Let's begin with the surface our binder covers: a largely hydrophobic patch where a helix lies beside a set of strands, with charged side chains around the rim. It belongs to ferrous iron transport protein A from Micrococcales.

The target's sequence: MTLHESPVGASFRVTAVRLSAPAALRLSEMGIRLGTLAYVSQRAAFGGRVVAVAGSRFALDGGTAGLIDVEALAGRP

Our starting design, a 93-residue minibinder: EEEEIRRALREAVEEAREYARRAPDPRERREAILELLAAYAMALAKLAREEEEEGEFEAAFSIEHPGPGIYRVKVTIVDGSVFIVVEEEEEEQ

In silico complex, binder last:
Amino acid sequence: MTLHESPVGASFRVTAVRLSAPAALRLSEMGIRLGTLAYVSQRAAFGGRVVAVAGSRFALDGGTAGLIDVEALAGRP
Amino acid sequence: EEEEIRRALREAVEEAREYARRAPDPRERREAILELLAAYAMALAKLAREEEEEGEFEAAFSIEHPGPGIYRVKVTIVDGSVFIVVEEEEEEQ
């Protein structure tokens, strides 16, 4: 499943990033890379998602969210 | 198409502003303001993406009291992907 399909409040682990190398690098600089644990904190307009990681929040457009594969976690730590 | 996106953004902004004004506590107001700024930035990034624009854009937005005063929004568009960071300005709380 992808980050686009994740509900608000869902905890997840990133299992793949199917973005171009420049975009994947930018995402990694913001704290999201393979194996990252994070949460969907809010929905954004036009299918976007607000992701919380390491105490920071940022938004991704819906297309980008659909290119990040995640594994849902059963509960939050 | 572009006009529809602008209209939807305008409506989302007004809705979030109204919610923020009525929010019962500061944390809920902060969340609403962040959602509003993210929606605005997302719509602008979508328009820029359709025009094949790339780069980083930064803007400041003033939000009506009793919330925080100014938010800085940084939008990065890289190879069609949009990343948005919203931070509260420290100078005026």
């Amino acid at each position: 499943m992808t980050l686009h399909e994740s509900p608000v409040g869902a905890s997840f682990r990133v299992t793949a990033v199917r973005l171009s190398a420049p975009a994947a690098l930018r995402l990694s600089e913001m704290g999201i890379r393979l194996g990252t644990l994070a949460y969907v904190s809010q929905r954004a307009a036009f299918g976007g998602r607000v992701v919380a990681v390491a105490g920071s929040r940022f938004a991704l457009d819906g297309g980008t969210a659909g290119l990040i594969d995640v594994e849902a976690l059963a509960g939050r730590p | 198409e572009e006009e529809e996106i602008r209209r939807a953004l305008r409506e989302a902004v007004e809705e979030a502003r109204e919610y923020a004004r009525r929010a019962p506590d500061p944390r809920e107001r902060r969340e609403a303001i962040l959602e509003l700024l993210a929606a605005y930035a997302m719509a602008l990034a979508k328009l820029a993406r359709e025009e094949e624009e790339e780069g980083e854009f930064e803007a400041a937005f003033s939000i009506e009291h009793p919330g925080p005063g100014i938010y800085r929004v940084k939008v990065t568009i890289v190879d069609g992907s949009v990343f948005i960071v919203v931070e509260e300005e420290e100078e005026e709380q």

Every structure and binding effect here comes from computation, not experiment. Each variant edits the best binder so far, the current lead. At first that is the starting design, which has no reliably predicted position on the target.

## Variant 1

We change glutamate 31 to arginine in the binder's second helix and valine 78 to tryptophan in its second strand. Neither has known contacts. The variant is predicted to bind less strongly than the current lead. It too has no dependable placement, so contacts cannot tell us why.

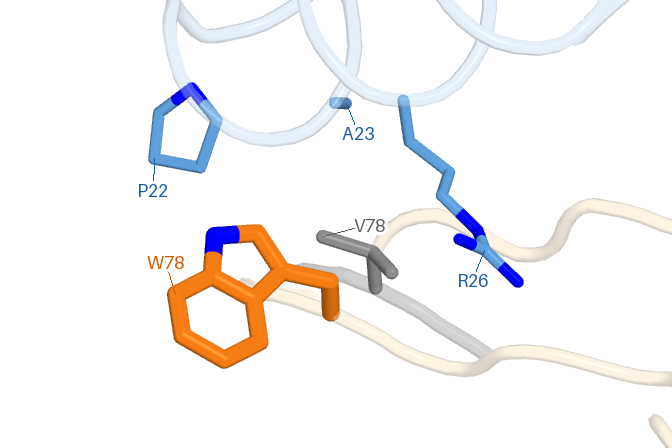
Valine 78 to tryptophan, with the old side chain gray, the new one orange, and target residues Pro22, Ala23 and Arg26 blue. These views use one predicted model apiece and draw its polar contacts as dashes; only those that persist from model to model count as bonds in the text.

## Variant 2

Next come alanine 8 to tyrosine and glutamate 35 to leucine in the helices, and isoleucine 84 to tyrosine in the third strand, all without known partners. The bottom line is poorer predicted binding. Larger or greasier side chains here leave the placement unresolved.

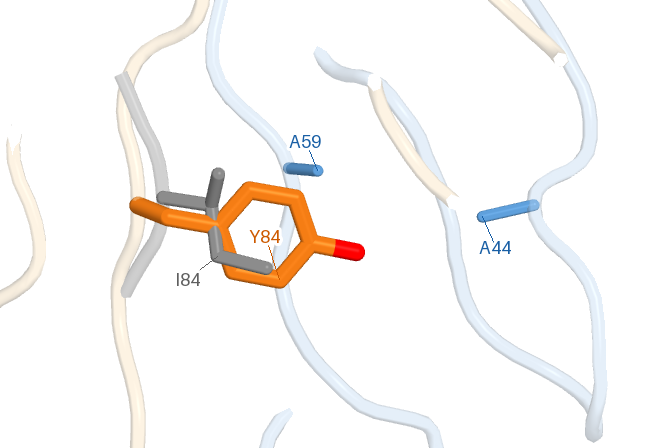
Isoleucine 84 to tyrosine, with target Ala44 and Ala59.

## Variant 3

Now take valine 78 to isoleucine, aspartate 79 to histidine in the adjoining loop, and phenylalanine 83 to tyrosine in the third strand. Their contacts are likewise unknown. Grafting these onto the current lead loosens its predicted grip, again with no trustworthy interface to interpret.

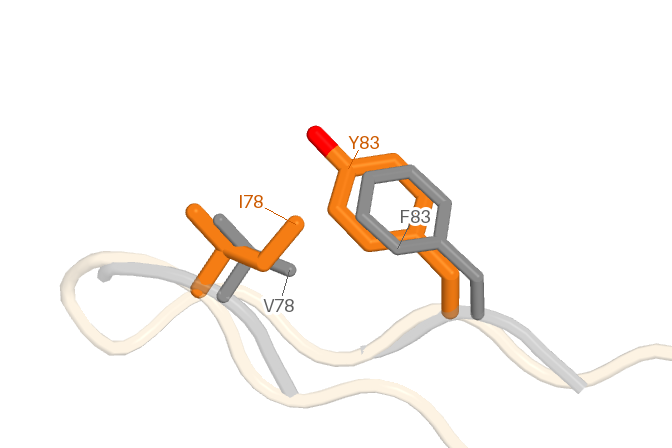
Phenylalanine 83 to tyrosine and valine 78 to isoleucine, with the old binder overlaid on the new pose and no target residue near enough to draw.

## Variant 4

We return to two positions with no assigned partners, changing glutamate 31 to leucine and isoleucine 84 to phenylalanine. Modelled binding is weaker than the current lead's. The binder still doesn't settle, and the cause stays open.

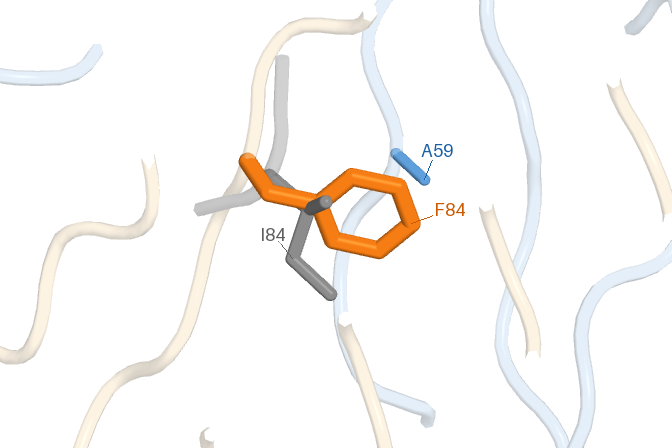
Isoleucine 84 to phenylalanine, with target Ala59.

## Variant 5

Here we have methionine 42 to tyrosine in the second helix and aspartate 79 to glycine in the loop, neither with established contacts. The upshot is greatly improved predicted binding, and both edits enter the current lead.

The binder now sits in a defined place. Its Tyr42 rests against the target's Phe46, and its Gly79 makes a backbone hydrogen bond to the target's Ser20. Aromatic rings pack well together, and glycine allows backbone angles that other residues resist. Either could be helping, since they arrive as a pair.

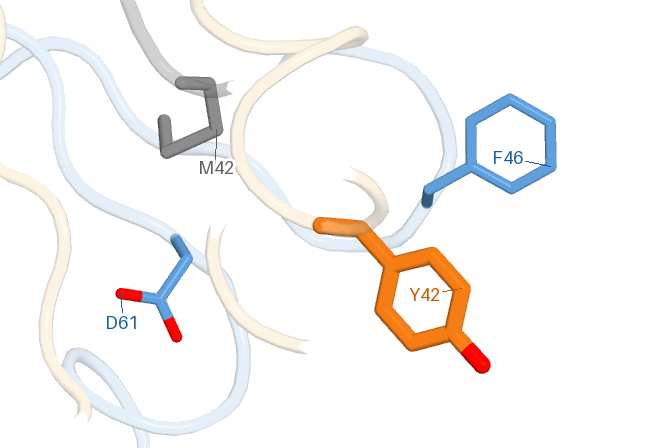
Methionine 42 to tyrosine, with target Phe46 and Asp61 and the old binder overlaid on the new pose.

## Variant 6

The edits are alanine 38 to leucine, serine 81 to valine and phenylalanine 83 to tyrosine. On the target, the alanine touches Gly48, the serine hydrogen-bonds to Thr64, and the phenylalanine nestles among Ala23, Arg26, Leu27, Met30, Leu60 and Thr64.

Together they sharply loosen the predicted grip, and the defined placement disappears. Leucine may crowd a close approach, valine cannot make serine's hydrogen bond, and tyrosine may push a hydroxyl into greasy surroundings.

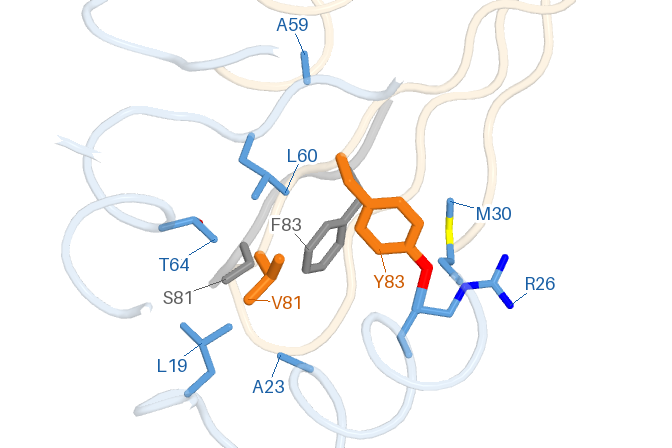
Phenylalanine 83 to tyrosine and serine 81 to valine, with target residues including Arg26, Met30, Leu60 and Thr64.

## Variant 7

Consider glutamate 56 to isoleucine, in the first strand, with phenylalanine 83 to methionine. The glutamate only grazes the target's Arg26, while the ring fills the site we just saw. This variant is expected to bind far less strongly, and it docks uncertainly. Flexible methionine may replace a flat ring poorly, though removing a negative charge near arginine could matter too.

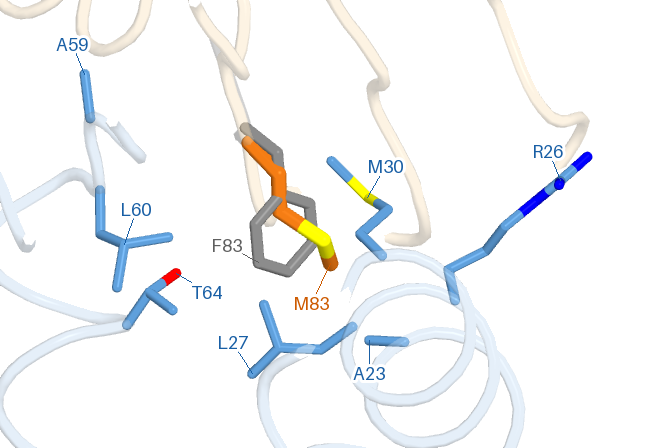
Phenylalanine 83 to methionine, with target residues including Arg26, Leu27, Met30 and Leu60.

## Variant 8

On the second helix, we try leucine 34 to alanine and tyrosine 42 to phenylalanine. The leucine lies against the target's Val50, Arg57 and Phe58, and the tyrosine against its Phe46. The net result is much poorer predicted binding, with no reliable placement. Alanine probably leaves a hydrophobic gap, but we cannot separate that from losing tyrosine's hydroxyl.

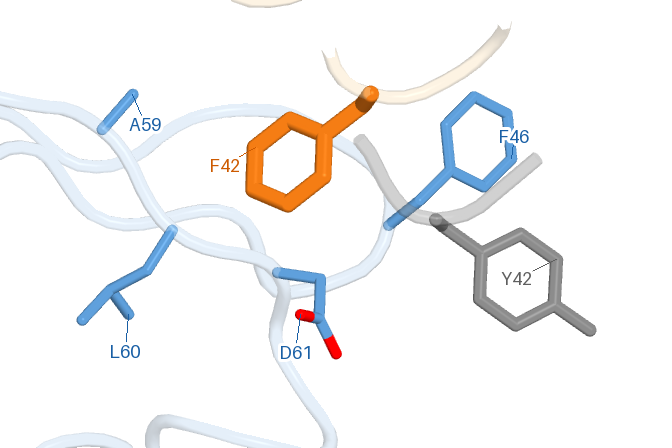
Tyrosine 42 to phenylalanine, with target Phe46, Ala59, Leu60 and Asp61 and the variant overlaid on the earlier pose.

## Variant 9

Now it's leucine 34 to valine, valine 78 to tyrosine and serine 81 to tyrosine. The leucine covers the target's strands, the valine meets its Pro22 and Arg26, and the serine bonds to its Thr64. Adding these greatly weakens the modelled hold and leaves the docking uncertain. Valine may have too little reach, and the tyrosines too much bulk.

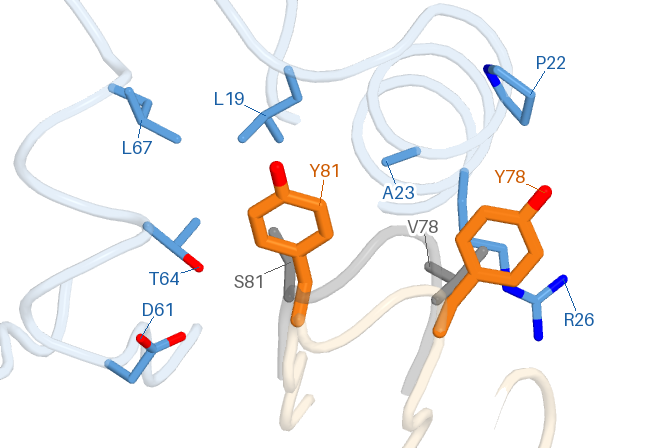
Serine 81 to tyrosine and valine 78 to tyrosine, with target residues including Pro22, Arg26, Asp61 and Thr64.

## Variant 10

We combine alanine 39 to glutamate in the second helix with alanine 59 to valine and threonine 76 to alanine in the strands. Position 39 touches the target's Ala45, position 76 touches its Arg26, and position 59 has no lasting partner. The variant is predicted to bind more strongly and becomes the current lead, with all three edits.

The edited positions keep the same partners. Elsewhere, binder Ala38 leaves target Gly48, and binder Val78 leaves target Arg26. These contacts don't explain the gain. Glutamate suits helices and valine suits strands, so a steadier binder fold is one possibility.

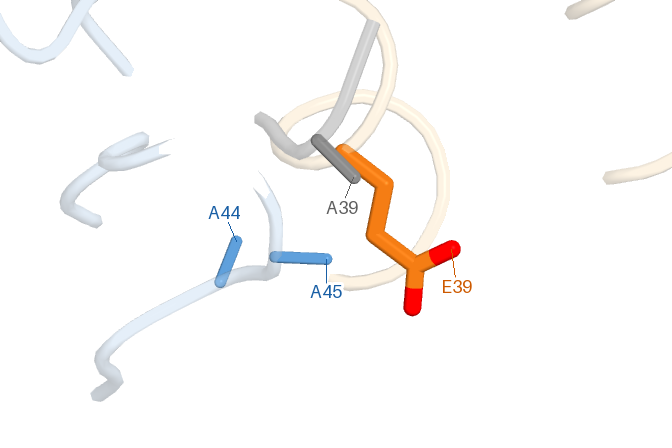
Alanine 39 to glutamate, with target Ala44 and Ala45.

## Variant 11

Next are glutamate 31 to glycine, phenylalanine 83 to isoleucine and valine 85 to lysine. On the target, the glutamate forms a salt bridge with Arg57, the ring contacts Arg26, Leu27, Met30 and Thr64, and the valine brushes Met30, Arg57 and Phe58. The bottom line is much poorer computed binding.

New contacts do form. Binder Gly31 makes a backbone hydrogen bond to target Gln42, binder Ile83 trades target Thr64 for Phe58, and binder Lys85 lies against target Met30 and Phe58, bonding to the methionine's backbone. But the salt bridge goes, as do binder Ser81's hydrogen bond and part of binder Leu34's packing. Those losses probably outweigh the gains.

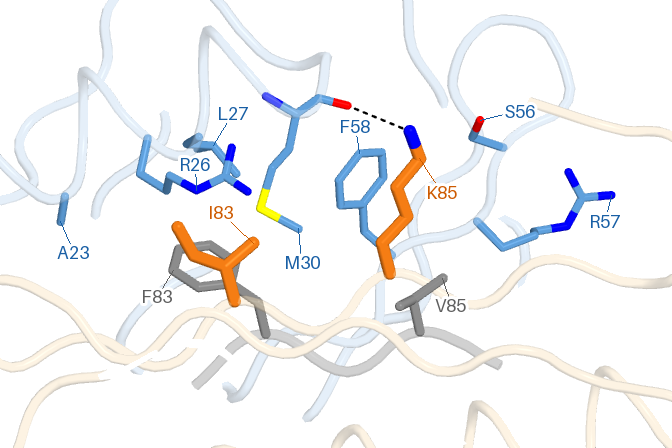
Phenylalanine 83 to isoleucine and valine 85 to lysine, with target residues including Leu27, Met30 and Phe58.

## Variant 12

We pair isoleucine 84 to valine with valine 85 to lysine. The isoleucine makes a backbone-to-backbone hydrogen bond with the target's Ala59, and the valine lightly touches around its Met30. Grafting these in greatly loosens the predicted grip.

Position 84 keeps its bond and now also packs against that alanine, while the lysine repeats its contacts. However, the binder shifts. Its Glu35 gains hydrogen bonds to target Ser41 and Gln42, but its Leu34 leaves target Val50, Phe58 and Ala59. Exposed polar contacts may be poor payment for hydrophobic packing.

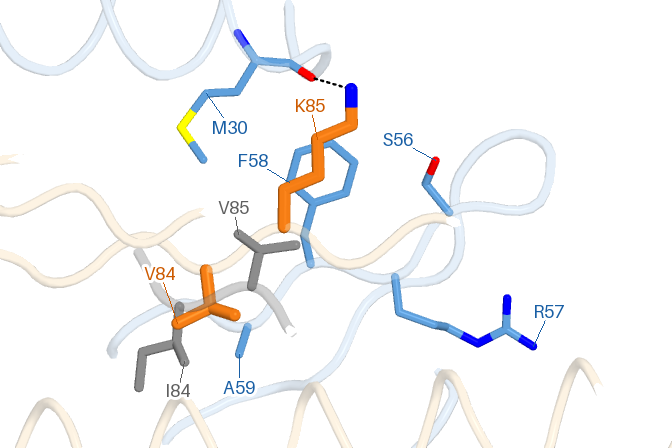
Valine 85 to lysine and isoleucine 84 to valine, with target residues including Met30, Phe58 and Ala59.

## Variant 13

Take glutamate 35 to aspartate, valine 82 to isoleucine and isoleucine 84 to valine. The glutamate leans on the target's Gln42, while the strand residues bond through their backbones to its Asp61 and Ala59. Modelled binding falls far below the current lead's.

Both backbone bonds survive, and binder Asp35 adds a hydrogen bond to target Ser41 and a salt bridge to target Arg57. Yet the binder moves, and although its Tyr42 finds more partners, its Leu34 loses the same packing, a plausible cost.

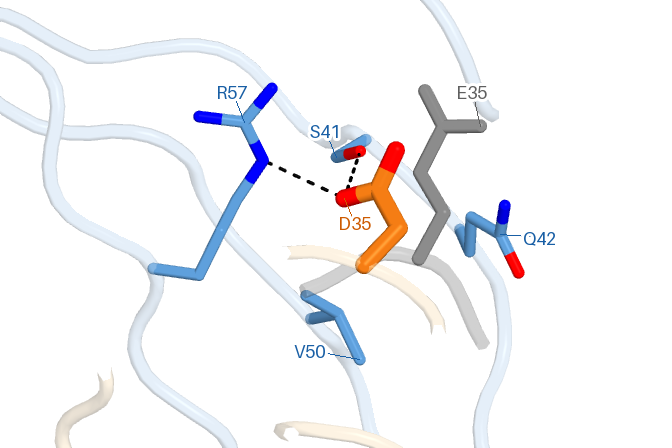
Glutamate 35 to aspartate, with target Ser41, Gln42, Val50 and Arg57 and the old binder overlaid on the new pose.

## Variant 14

Here lysine 74 to arginine accompanies isoleucine 84 to valine. The lysine, in the second strand, has no persistent target contact, and the isoleucine bonds to the target's Ala59. The upshot is much poorer predicted binding. The contacts are unchanged and offer no explanation. Valine at 84 is common to three large drops, which makes it suspect, though it is never tested alone.

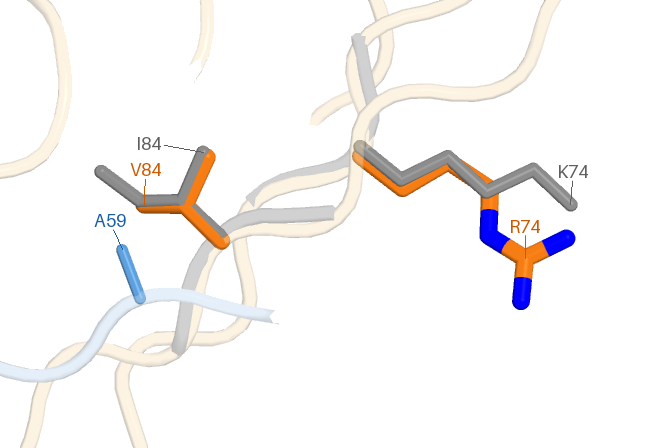
Isoleucine 84 to valine and lysine 74 to arginine, with target Ala59.

## Variant 15

Now we change glutamate 54 to leucine in a loop and glutamate 87 to arginine in the third strand. Neither steadily touches the target. These edits sharply weaken the predicted hold, and the placement becomes uncertain. No lost direct contact accounts for it, but a less negative binder may suit the target's arginines less well.

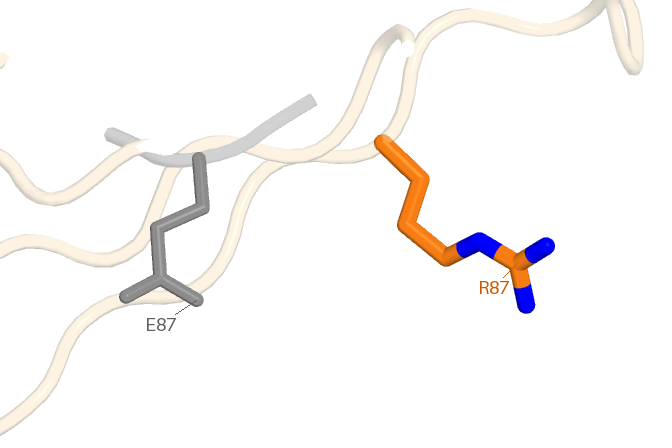
Glutamate 87 to arginine, with the variant overlaid on the earlier pose and no target residue near enough to draw.

## Variant 16

We bring together glutamate 35 to aspartate, valine 82 to isoleucine and valine 85 to lysine. The originals meet the target at Gln42, at Asp61 and, faintly, around Met30. The variant is expected to bind less strongly.

The aspartate again bridges to target Arg57, the isoleucine keeps the backbone bond, and the lysine reaches target Met30 and Phe58. The binder shifts, gaining packing through its Ala38 and Tyr42, which apparently cannot make up for its Leu34 again losing partners.

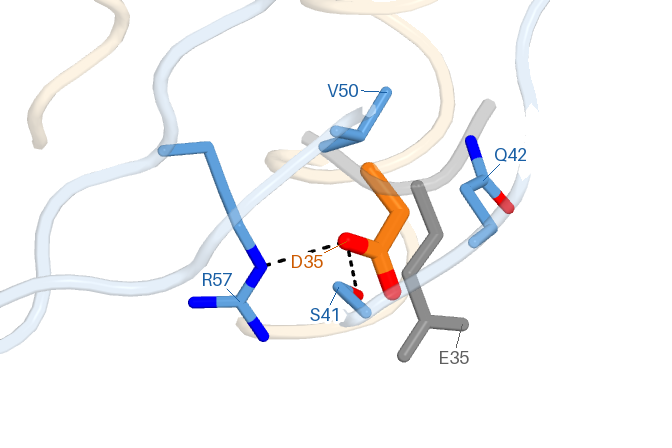
Glutamate 35 to aspartate, with target Ser41, Gln42, Val50 and Arg57 and the old binder overlaid on the new pose.

## Variant 17

The edits are glutamate 4 to aspartate and phenylalanine 83 to isoleucine. The glutamate, in the first helix, has no regular partner, while the ring spans the target's Arg26, Leu27, Met30 and Thr64. The net result is poorer predicted binding.

The isoleucine keeps target Leu27 and Met30 and adds Leu60, but releases Arg26 and Thr64. Binder Glu31 gains bonds to target Gln42, and the aspartate makes no steady contact. The smaller side chain at 83 probably fills the site less well, though aspartate could also weaken the helix.

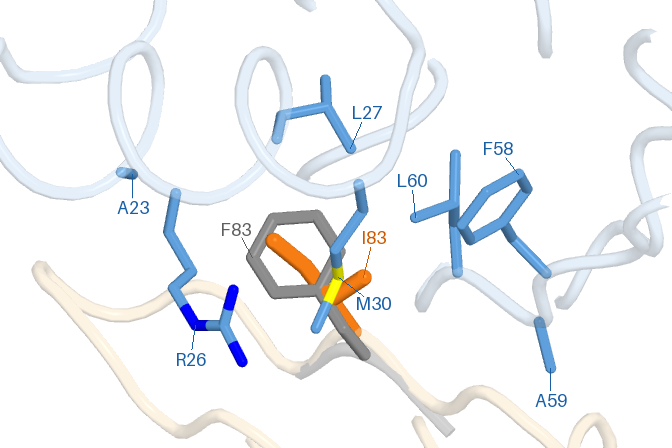
Phenylalanine 83 to isoleucine, with target residues including Arg26, Leu27, Met30 and Leu60.

## Variant 18

We try glutamate 4 to aspartate, valine 82 to isoleucine and valine 85 to lysine. Position 4 has no steady partner, 82 bonds to the target's Asp61, and 85 skims its Met30, Arg57 and Phe58. Grafting these on greatly loosens the modelled grip.

Positions 4 and 82 behave as before, and the lysine again bonds to the backbone of target Met30. The binder shifts, its Glu35 gains polar contacts, and its Leu34 loses packing. Every variant carrying this lysine shows such a loss, suggesting that the long, charged side chain disturbs the fit.

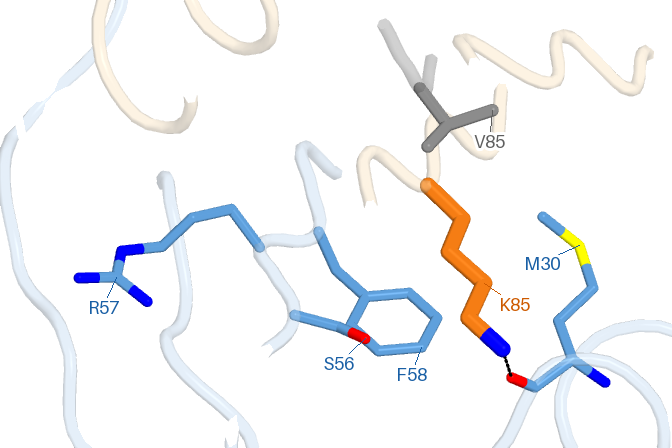
Valine 85 to lysine, with target Met30, Ser56, Arg57 and Phe58.

## What this target wants

The best design is variant 10, with a confidently modelled interface and far stronger predicted binding than the start. It carries methionine 42 to tyrosine, aspartate 79 to glycine, alanine 39 to glutamate, alanine 59 to valine and threonine 76 to alanine.

Its sequence: EEEEIRRALREAVEEAREYARRAPDPRERREAILELLAEYAYALAKLAREEEEEGEFEVAFSIEHPGPGIYRVKVAIVGGSVFIVVEEEEEEQ

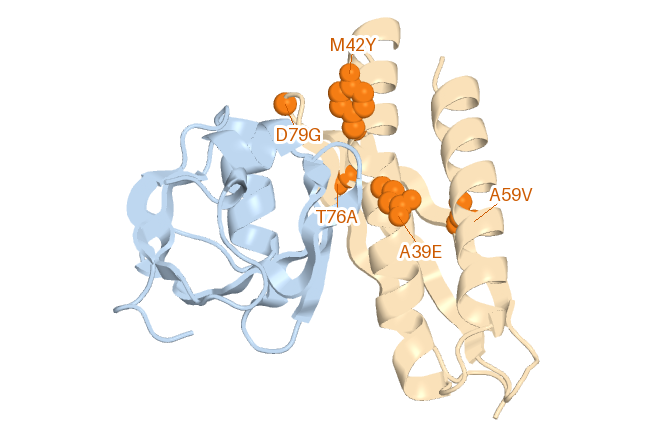
The final complex, with the target pale blue, the binder pale orange, and side chains that differ from the start as orange spheres.

Since edits always come in groups, each position's role is an inference. The predictions favor hydrophobic anchors on the binder: phenylalanine at 83 against the target's Arg26, Leu27, Met30 and Thr64, leucine at 34 across its Val50, Arg57, Phe58 and Ala59, and tyrosine at 42 against its Phe46.

Around these, they favor backbone hydrogen bonds from binder Gly79, Val82 and Ile84 to target Ser20, Asp61 and Ala59, respectively. Position 81 suits a small hydroxyl side chain facing target Thr64, and glutamates at 31 and 56 complement target Arg57 and Arg26.

They disfavor shrinking the anchors, lysine at 85, valine at 84, and the tested replacements of the binder's glutamates. Above all, avoid gaining polar contacts at the rim at the expense of the binder's Leu34 packing.